The target is a TfoX N-terminal domain-containing protein from Pseudomonadota.

Target sequence: MAQPYLDNLTALLERTAPDLGEGDVVECRHFFSGAATYVNGRIFMSLTPVGLALKLSETRRDALMAAGGTALRYFPKGPVKTDYVVLPETLTDAVIATLIVESAAYARAQPLPTKKTKTKARSRSGS

Starting minibinder sequence: GDRLILERELDDEEDGFIKHLIITRTRSEDGKIIVWEVRLYLRERGSEEPFTLAVERYAVLTPEEAEIFLIELENFLQFIGFPLTEEEVELLSQ

Predicted structure:
Amino acid sequence: MAQPYLDNLTALLERTAPDLGEGDVVECRHFFSGAATYVNGRIFMSLTPVGLALKLSETRRDALMAAGGTALRYFPKGPVKTDYVVLPETLTDAVIATLIVESAAYARAQPLPTKKTKTKARSRSGS
Amino acid sequence: GDRLILERELDDEEDGFIKHLIITRTRSEDGKIIVWEVRLYLRERGSEEPFTLAVERYAVLTPEEAEIFLIELENFLQFIGFPLTEEEVELLSQ
């Protein structure tokens, strides 16, 4: 039962009760060390060891970083997920609820990213 | 028993890293044990340095536990910007 991130993220949504609209499907999913929240299958919020992070516009991210937020870097020497901001710990639930609504709307509006890929899959029986 | 190896490289233009993922799933002959090995390597685009190992996960699981593991792996990979394709998910689910 070691899923504190999923439990905490779910409780946050229940506590803040953000108004995400009647036609939207919102769900939380856990992964190894963290959990994320999706709107209509699009990720927009995560809770991990580095904090509570939201996808938001550049203007909003800049404002939050000026107020104590930080960039989302999950791996210590790895990439920064530049479309997220880790929220300052000083924010009230009321402010967080407003940001969750803004984040879900922002995430729904974004185009899908384009990436280069190369895949190789193999199956073998050993003796 | 069988051994499935999935290997893919992603040049992530958004964060400036090249990500190299290797997943090995080995199923025992009687089907009672499934071993997952997951390695994710990272390198900054344009760097001449070797890839750095960011994730190394090894799990020895029952079939039921392995189904849960795959779900968690899918969610994790989506989170870090390396989503599995539908074909990859189908292959790993077999």

Every structure and every change in binding described here is computed, not measured.

Step 1 is L6I+F79D. Next to the starting design, our first incumbent, this variant is predicted to bind far worse. Binder Phe79, in helix 1, rests against target Phe31, Ser46, Thr48 and Tyr74. Aspartate gives up that patch for target Ile43, Lys55 and Tyr84 as the binder shifts. Its salt bridge to the lysine probably cannot repay the lost aromatic packing, although Ile6, which grazes the target's C-terminal tail, may also contribute.

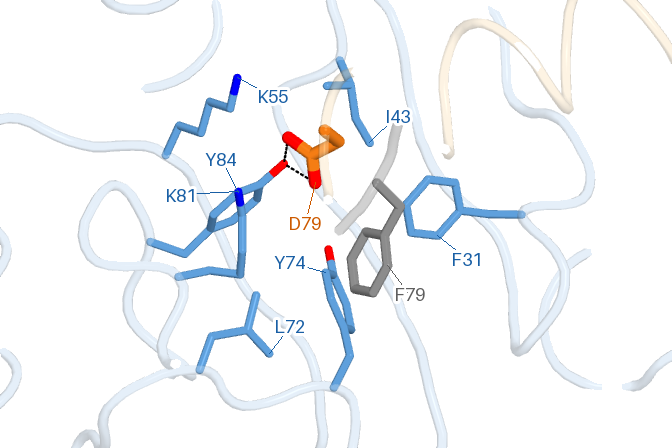
F79D, with the old side chain in gray, the new one in orange, and target residues including Phe31, Lys55 and Tyr74 in blue. Here and below, any dashes link polar atoms that lie close in one sampled model; only those that persist from model to model count as bonds in the text.

Step 2 is E13L+N75D, and binding is expected to decrease. Binder Asn75, in helix 1, lies against target Arg29 and Phe31 and hydrogen-bonds to the His30 backbone. Aspartate, which lacks the amide's hydrogen donor, loses that bond and pairs with Arg29 in a shifted pose. At binder loop position 13, leucine drops a faint contact with target Lys116.

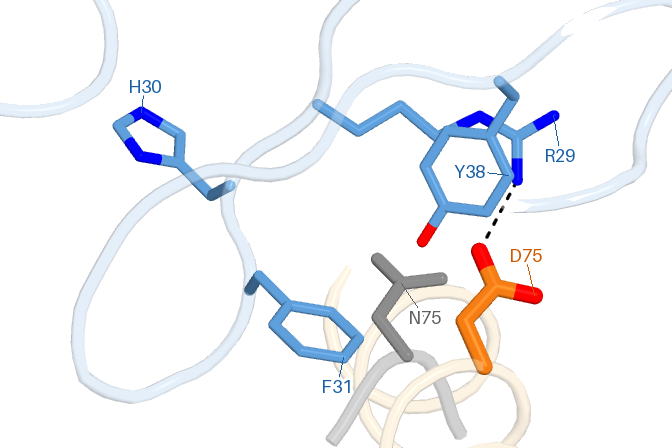
N75D beside target Arg29, His30, Phe31 and Tyr38.

Step 3 is D15E+F69L. The prediction is that it weakens binding greatly. In the incumbent, loop residue Asp15 touches target Pro79, and Phe69 in helix 1 meets target Phe32. Removing an aromatic partner for Phe32 may be costly, but the variant cannot be placed reliably, so there are no new contacts to check.

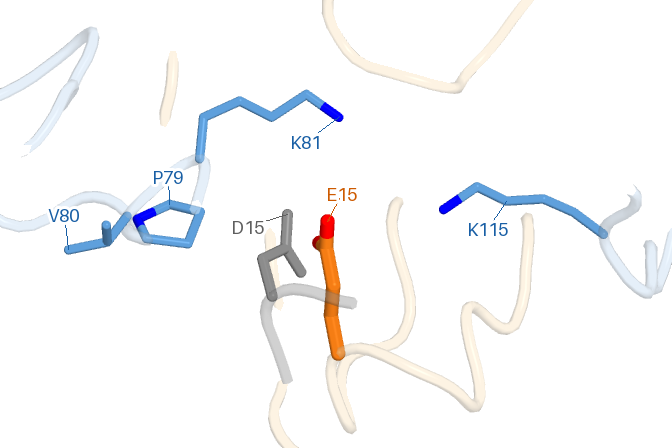
D15E with target Pro79, Val80, Lys81 and Lys115.

Step 4 is L6I+L10N+D12N+E13Q. Compared with the incumbent, its modelled binding is far worse. These substitutions lie in and just after strand 1, alongside the target's tail. Binder Asn10 trades packing against target Thr117 for a hydrogen bond to Thr119, neutralizing Asp12 removes a salt bridge to target Lys115, and the pose moves. Binder Ile6 and Gln13 make only glancing contacts, apparently too little to compensate.

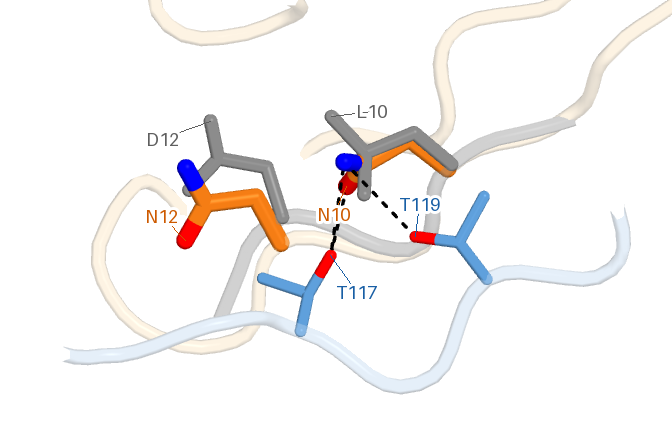
L10N+D12N near target Thr117 and Thr119, with the old binder laid onto the new pose.

Step 5 is D2N+E9K+D11A+E72D, with which binding is expected to fall. The strand 1 substitutions involve faint contacts at most. Binder Glu72, in helix 1, hydrogen-bonds to target His30 and lies against both His30 and Phe32. Aspartate, one methylene shorter, keeps only the His30 packing, and binder Asn75 loses its hydrogen bond as the pose shifts. Lost reach is a plausible cause.

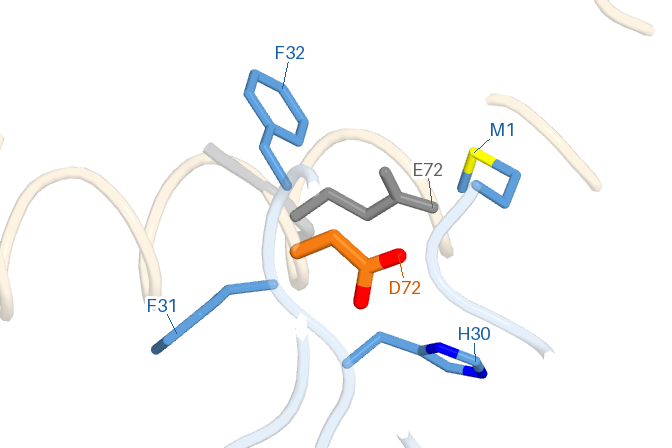
E72D with target His30, Phe31 and Phe32.

Step 6, L42F+E72D, is predicted to weaken binding. In strand 3, binder Phe42 keeps leucine's contact with target Phe75 and extends to Gly78 and Pro79, but neighbouring binder Leu40 loses Phe75. Binder Asp72 gains a salt bridge to target Arg29 while again giving up Phe32 and the His30 hydrogen bond. New contacts must be weighed against those they displace.

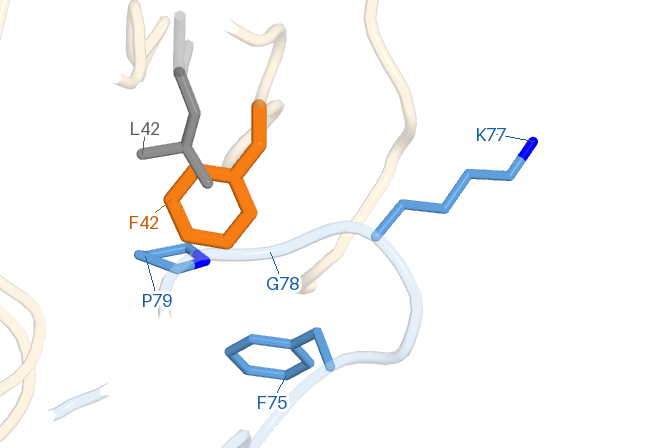
L42F beside target Phe75, Lys77, Gly78 and Pro79.

Step 7 is E72Q+L91R. Against the incumbent, still the starting design, it is computed to bind far worse. Binder Gln72 retains glutamate's packing but not its hydrogen bond to target His30, and Arg91 in helix 2 gains a hydrogen bond to target Ser123. Contacts elsewhere with target Phe31, Thr48 and Phe75 disappear, which suggests a general loosening that neither substitution can be singled out for.

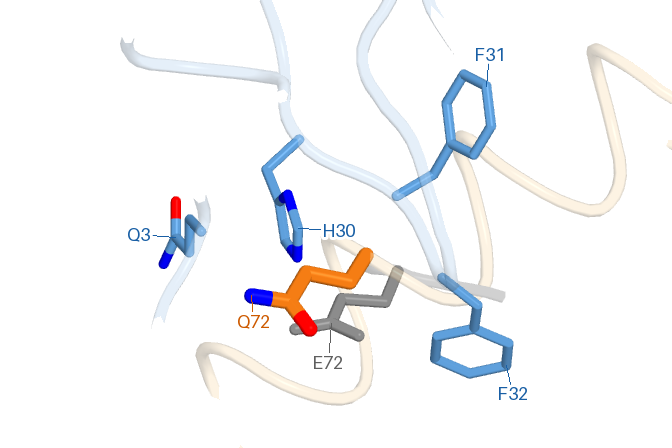
E72Q with target Gln3, His30, Phe31 and Phe32.

Step 8 is R8L+T52D, and binding is expected to increase. In strand 1, binder Arg8 touches target Thr119, whereas leucine settles against Lys118 and Ala121, and binder Glu9 now pairs backbone to backbone with Thr119. In strand 4, Asp52 reaches target Lys77, where threonine had no steady partner. Both substitutions make the binder more negative near target lysines, so either or both may help. This variant becomes the incumbent.

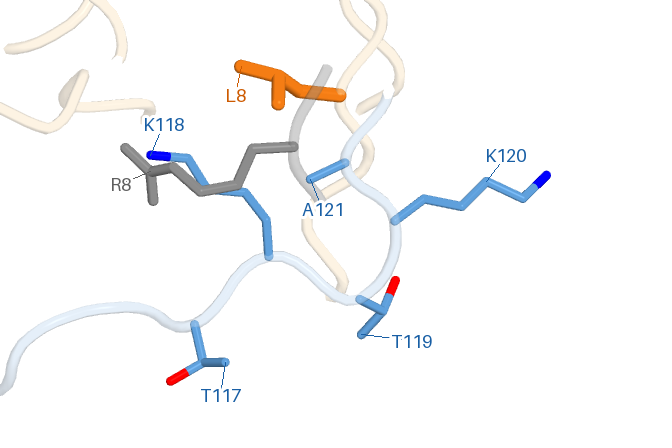
R8L alongside target Thr117 through Ala121.

Step 9 is D11L+L40N. The prediction is a large loss of binding, and no reliable placement emerges. Binder Asp11 has no steady target contact, but Leu40 in strand 3 sits against target Phe75. A polar amide there probably spoils the hydrophobic surface that receives the ring.

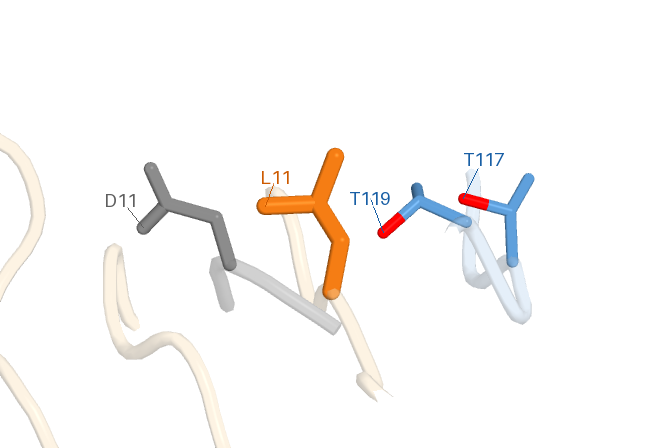
D11L with target Thr117 and Thr119.

Step 10 is L6S+F69L+E72T+N75W. Next to the incumbent, it is predicted to bind far worse. Binder Leu6 only brushes the tail, but Phe69, Glu72 and Asn75 together cover target Arg29 through Phe32. Shrinking two of these helix residues while enlarging the third may ruin the fit, though the new pose is too uncertain to tell.

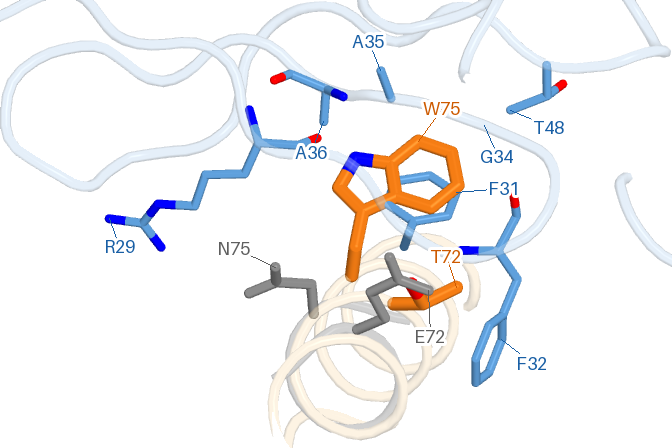
N75W+E72T near target Arg29, Phe31 and Phe32, with the variant laid onto the earlier design's pose.

Step 11 is D12F+F79H, with which binding is expected to drop sharply. Binder Asp12 now forms a salt bridge with target Lys116, which phenylalanine merely grazes. Binder His79 keeps target Phe31, Tyr74 and Lys81, and even hydrogen-bonds to the tyrosine, but leaves Ser46 and Thr48. Backbone pairing with target Thr119 also goes. Both the lost charge and the smaller, more polar ring may matter.

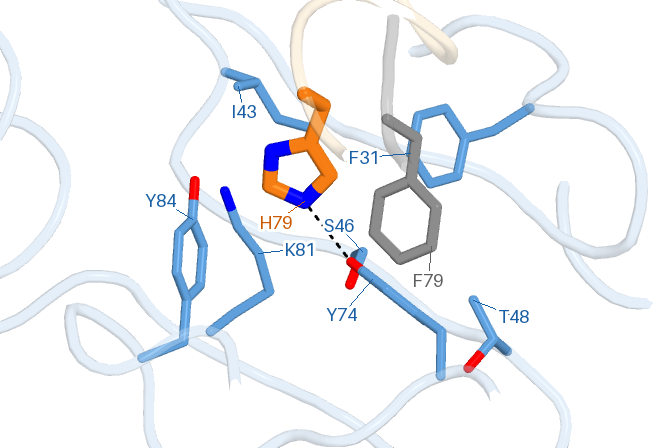
F79H among target Phe31, Ser46, Thr48, Tyr74 and Lys81.

Step 12, D15I+F79W+I80V+E88P, is predicted to weaken binding greatly. Each replaced binder residue has a role: Asp15 touches target Pro79, Phe79 occupies the patch by target Phe31 and Tyr74, Ile80 meets target Phe75, and Glu88 in helix 2 forms a salt bridge with target Lys118. Tryptophan may be too bulky, but without a trustworthy pose the cause stays open.

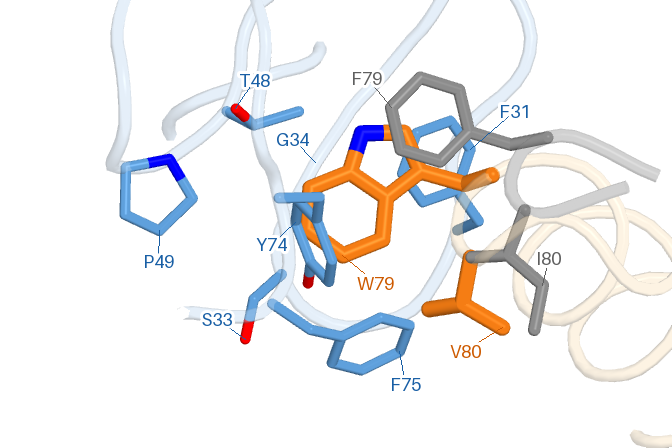
F79W+I80V near target Phe31, Thr48, Tyr74 and Phe75, with the variant laid onto the earlier design's pose.

Step 13 is R3L+L10K. Relative to the incumbent, its modelled binding is worse. Binder Arg3 pairs through its backbone with target Gly126, while leucine only skims that region. Binder Lys10 touches target Thr117 in place of Lys116, and the backbone bond to Thr119 is lost. A positive charge beside this lysine-rich stretch may unsettle the strand pairing.

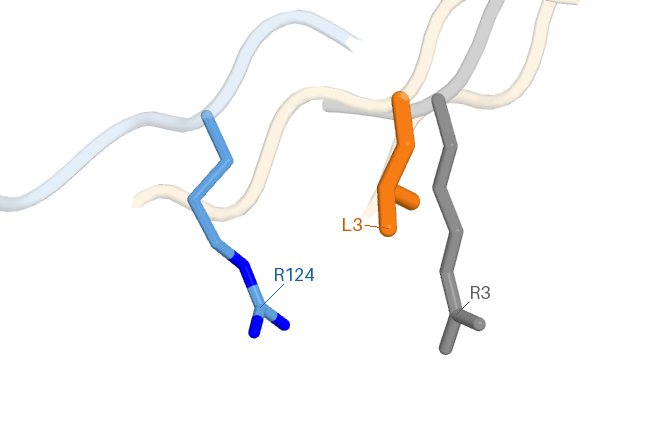
R3L beside target Arg124.

Step 14 is D12R+F69Y, and binding is expected to decrease greatly. Arginine at binder position 12 replaces the salt bridge to target Lys116 with a like charge close to Lys115, and backbone pairing with Thr119 again breaks. Binder Tyr69 meets target Phe32 as phenylalanine does, making the charge reversal the likelier cause.

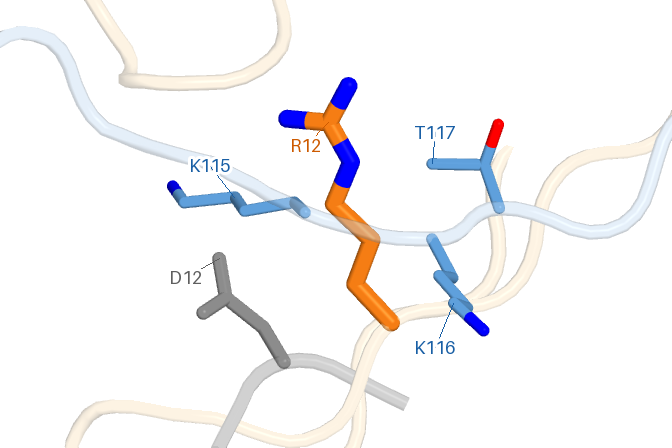
D12R with target Lys115, Lys116 and Thr117.

Step 15 is E72Y+T85Q. The prediction is much weaker binding. Binder Glu72 lies against target His30 and Phe32, but tyrosine finds no steady partner, and loop residue Gln85 loses threonine's light touch on target Lys118. The binder shifts and forfeits its salt bridge to Lys116. Perhaps the large ring does not fit where the flexible glutamate does.

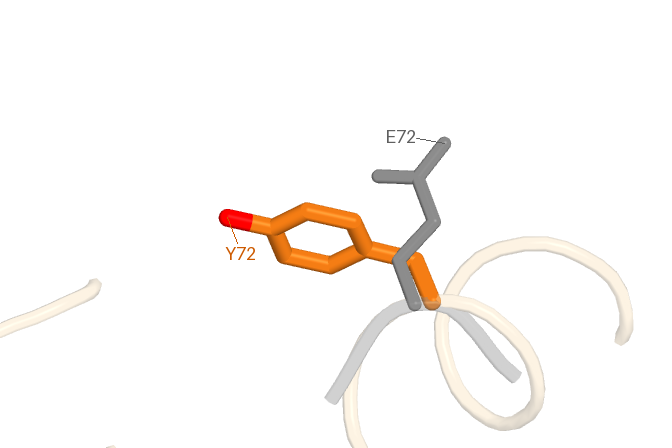
E72Y, with the old binder laid onto the new pose.

Step 16 is F17W+W36F+V55F+F69Y. Next to the incumbent, this variant is predicted to bind better, and it takes over. In strand 4, binder Val55 touches only target Phe75, whereas phenylalanine spans Phe75 and Phe32. Binder Trp17, in strand 2, lays a larger ring on the same target Lys77, Gly78 and Pro79. Binder Tyr69 keeps Phe32, and position 36 stays out of contact. Fuller aromatic packing is a reasonable explanation, though no substitution is tested alone.

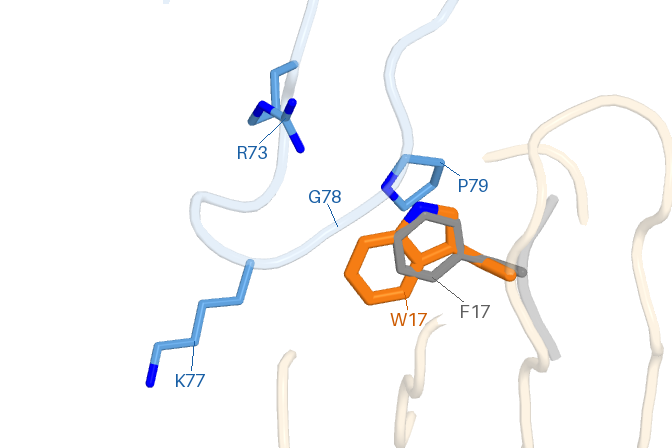
F17W with target Arg73, Lys77, Gly78 and Pro79.

The best design overall carries R8L+T52D and F17W+W36F+V55F+F69Y. It is predicted to bind far better than the start, with a confidently modelled interface.

Final sequence: GDRLILELELDDEEDGWIKHLIITRTRSEDGKIIVFEVRLYLRERGSEEPFDLAFERYAVLTPEEAEIYLIELENFLQFIGFPLTEEEVELLSQ

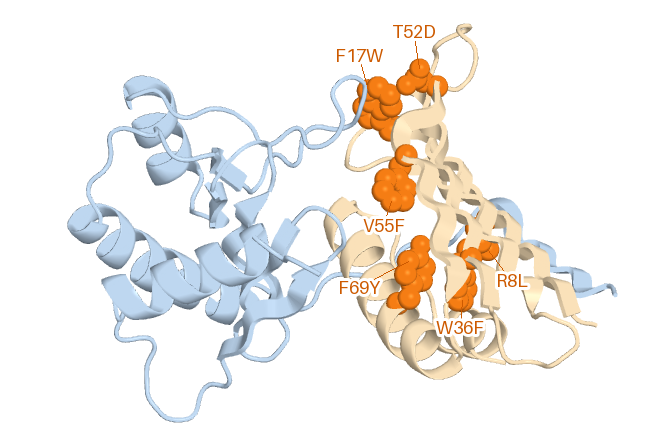
The final complex, with the target in pale blue, the binder in pale orange and side chains that differ from the start as orange spheres.

What does this target want? The predictions favor a hydrophobic, largely aromatic surface over target Phe31, Phe32, Tyr74 and Phe75. The binder's helix supplies Tyr69, Leu73, Phe76, Phe79 and Ile80, and its sheet adds Leu40, Leu42 and Phe55, with Trp17 over the adjoining target loop. Beside target His30, they favor polar glutamate at binder position 72 and asparagine at 75.

They also favor pairing the binder's first strand with the target's basic tail, supported by leucines at 8 and 10, with acidic residues at 12, 52 and 88 near target lysines. They disfavor added positive charge along that strand, a polar residue at 40, leucine at 69, and every replacement tried for binder Asp12, Asp15, Glu72, Asn75 and Phe79. Because the substitutions always come in groups, each of these preferences remains an inference.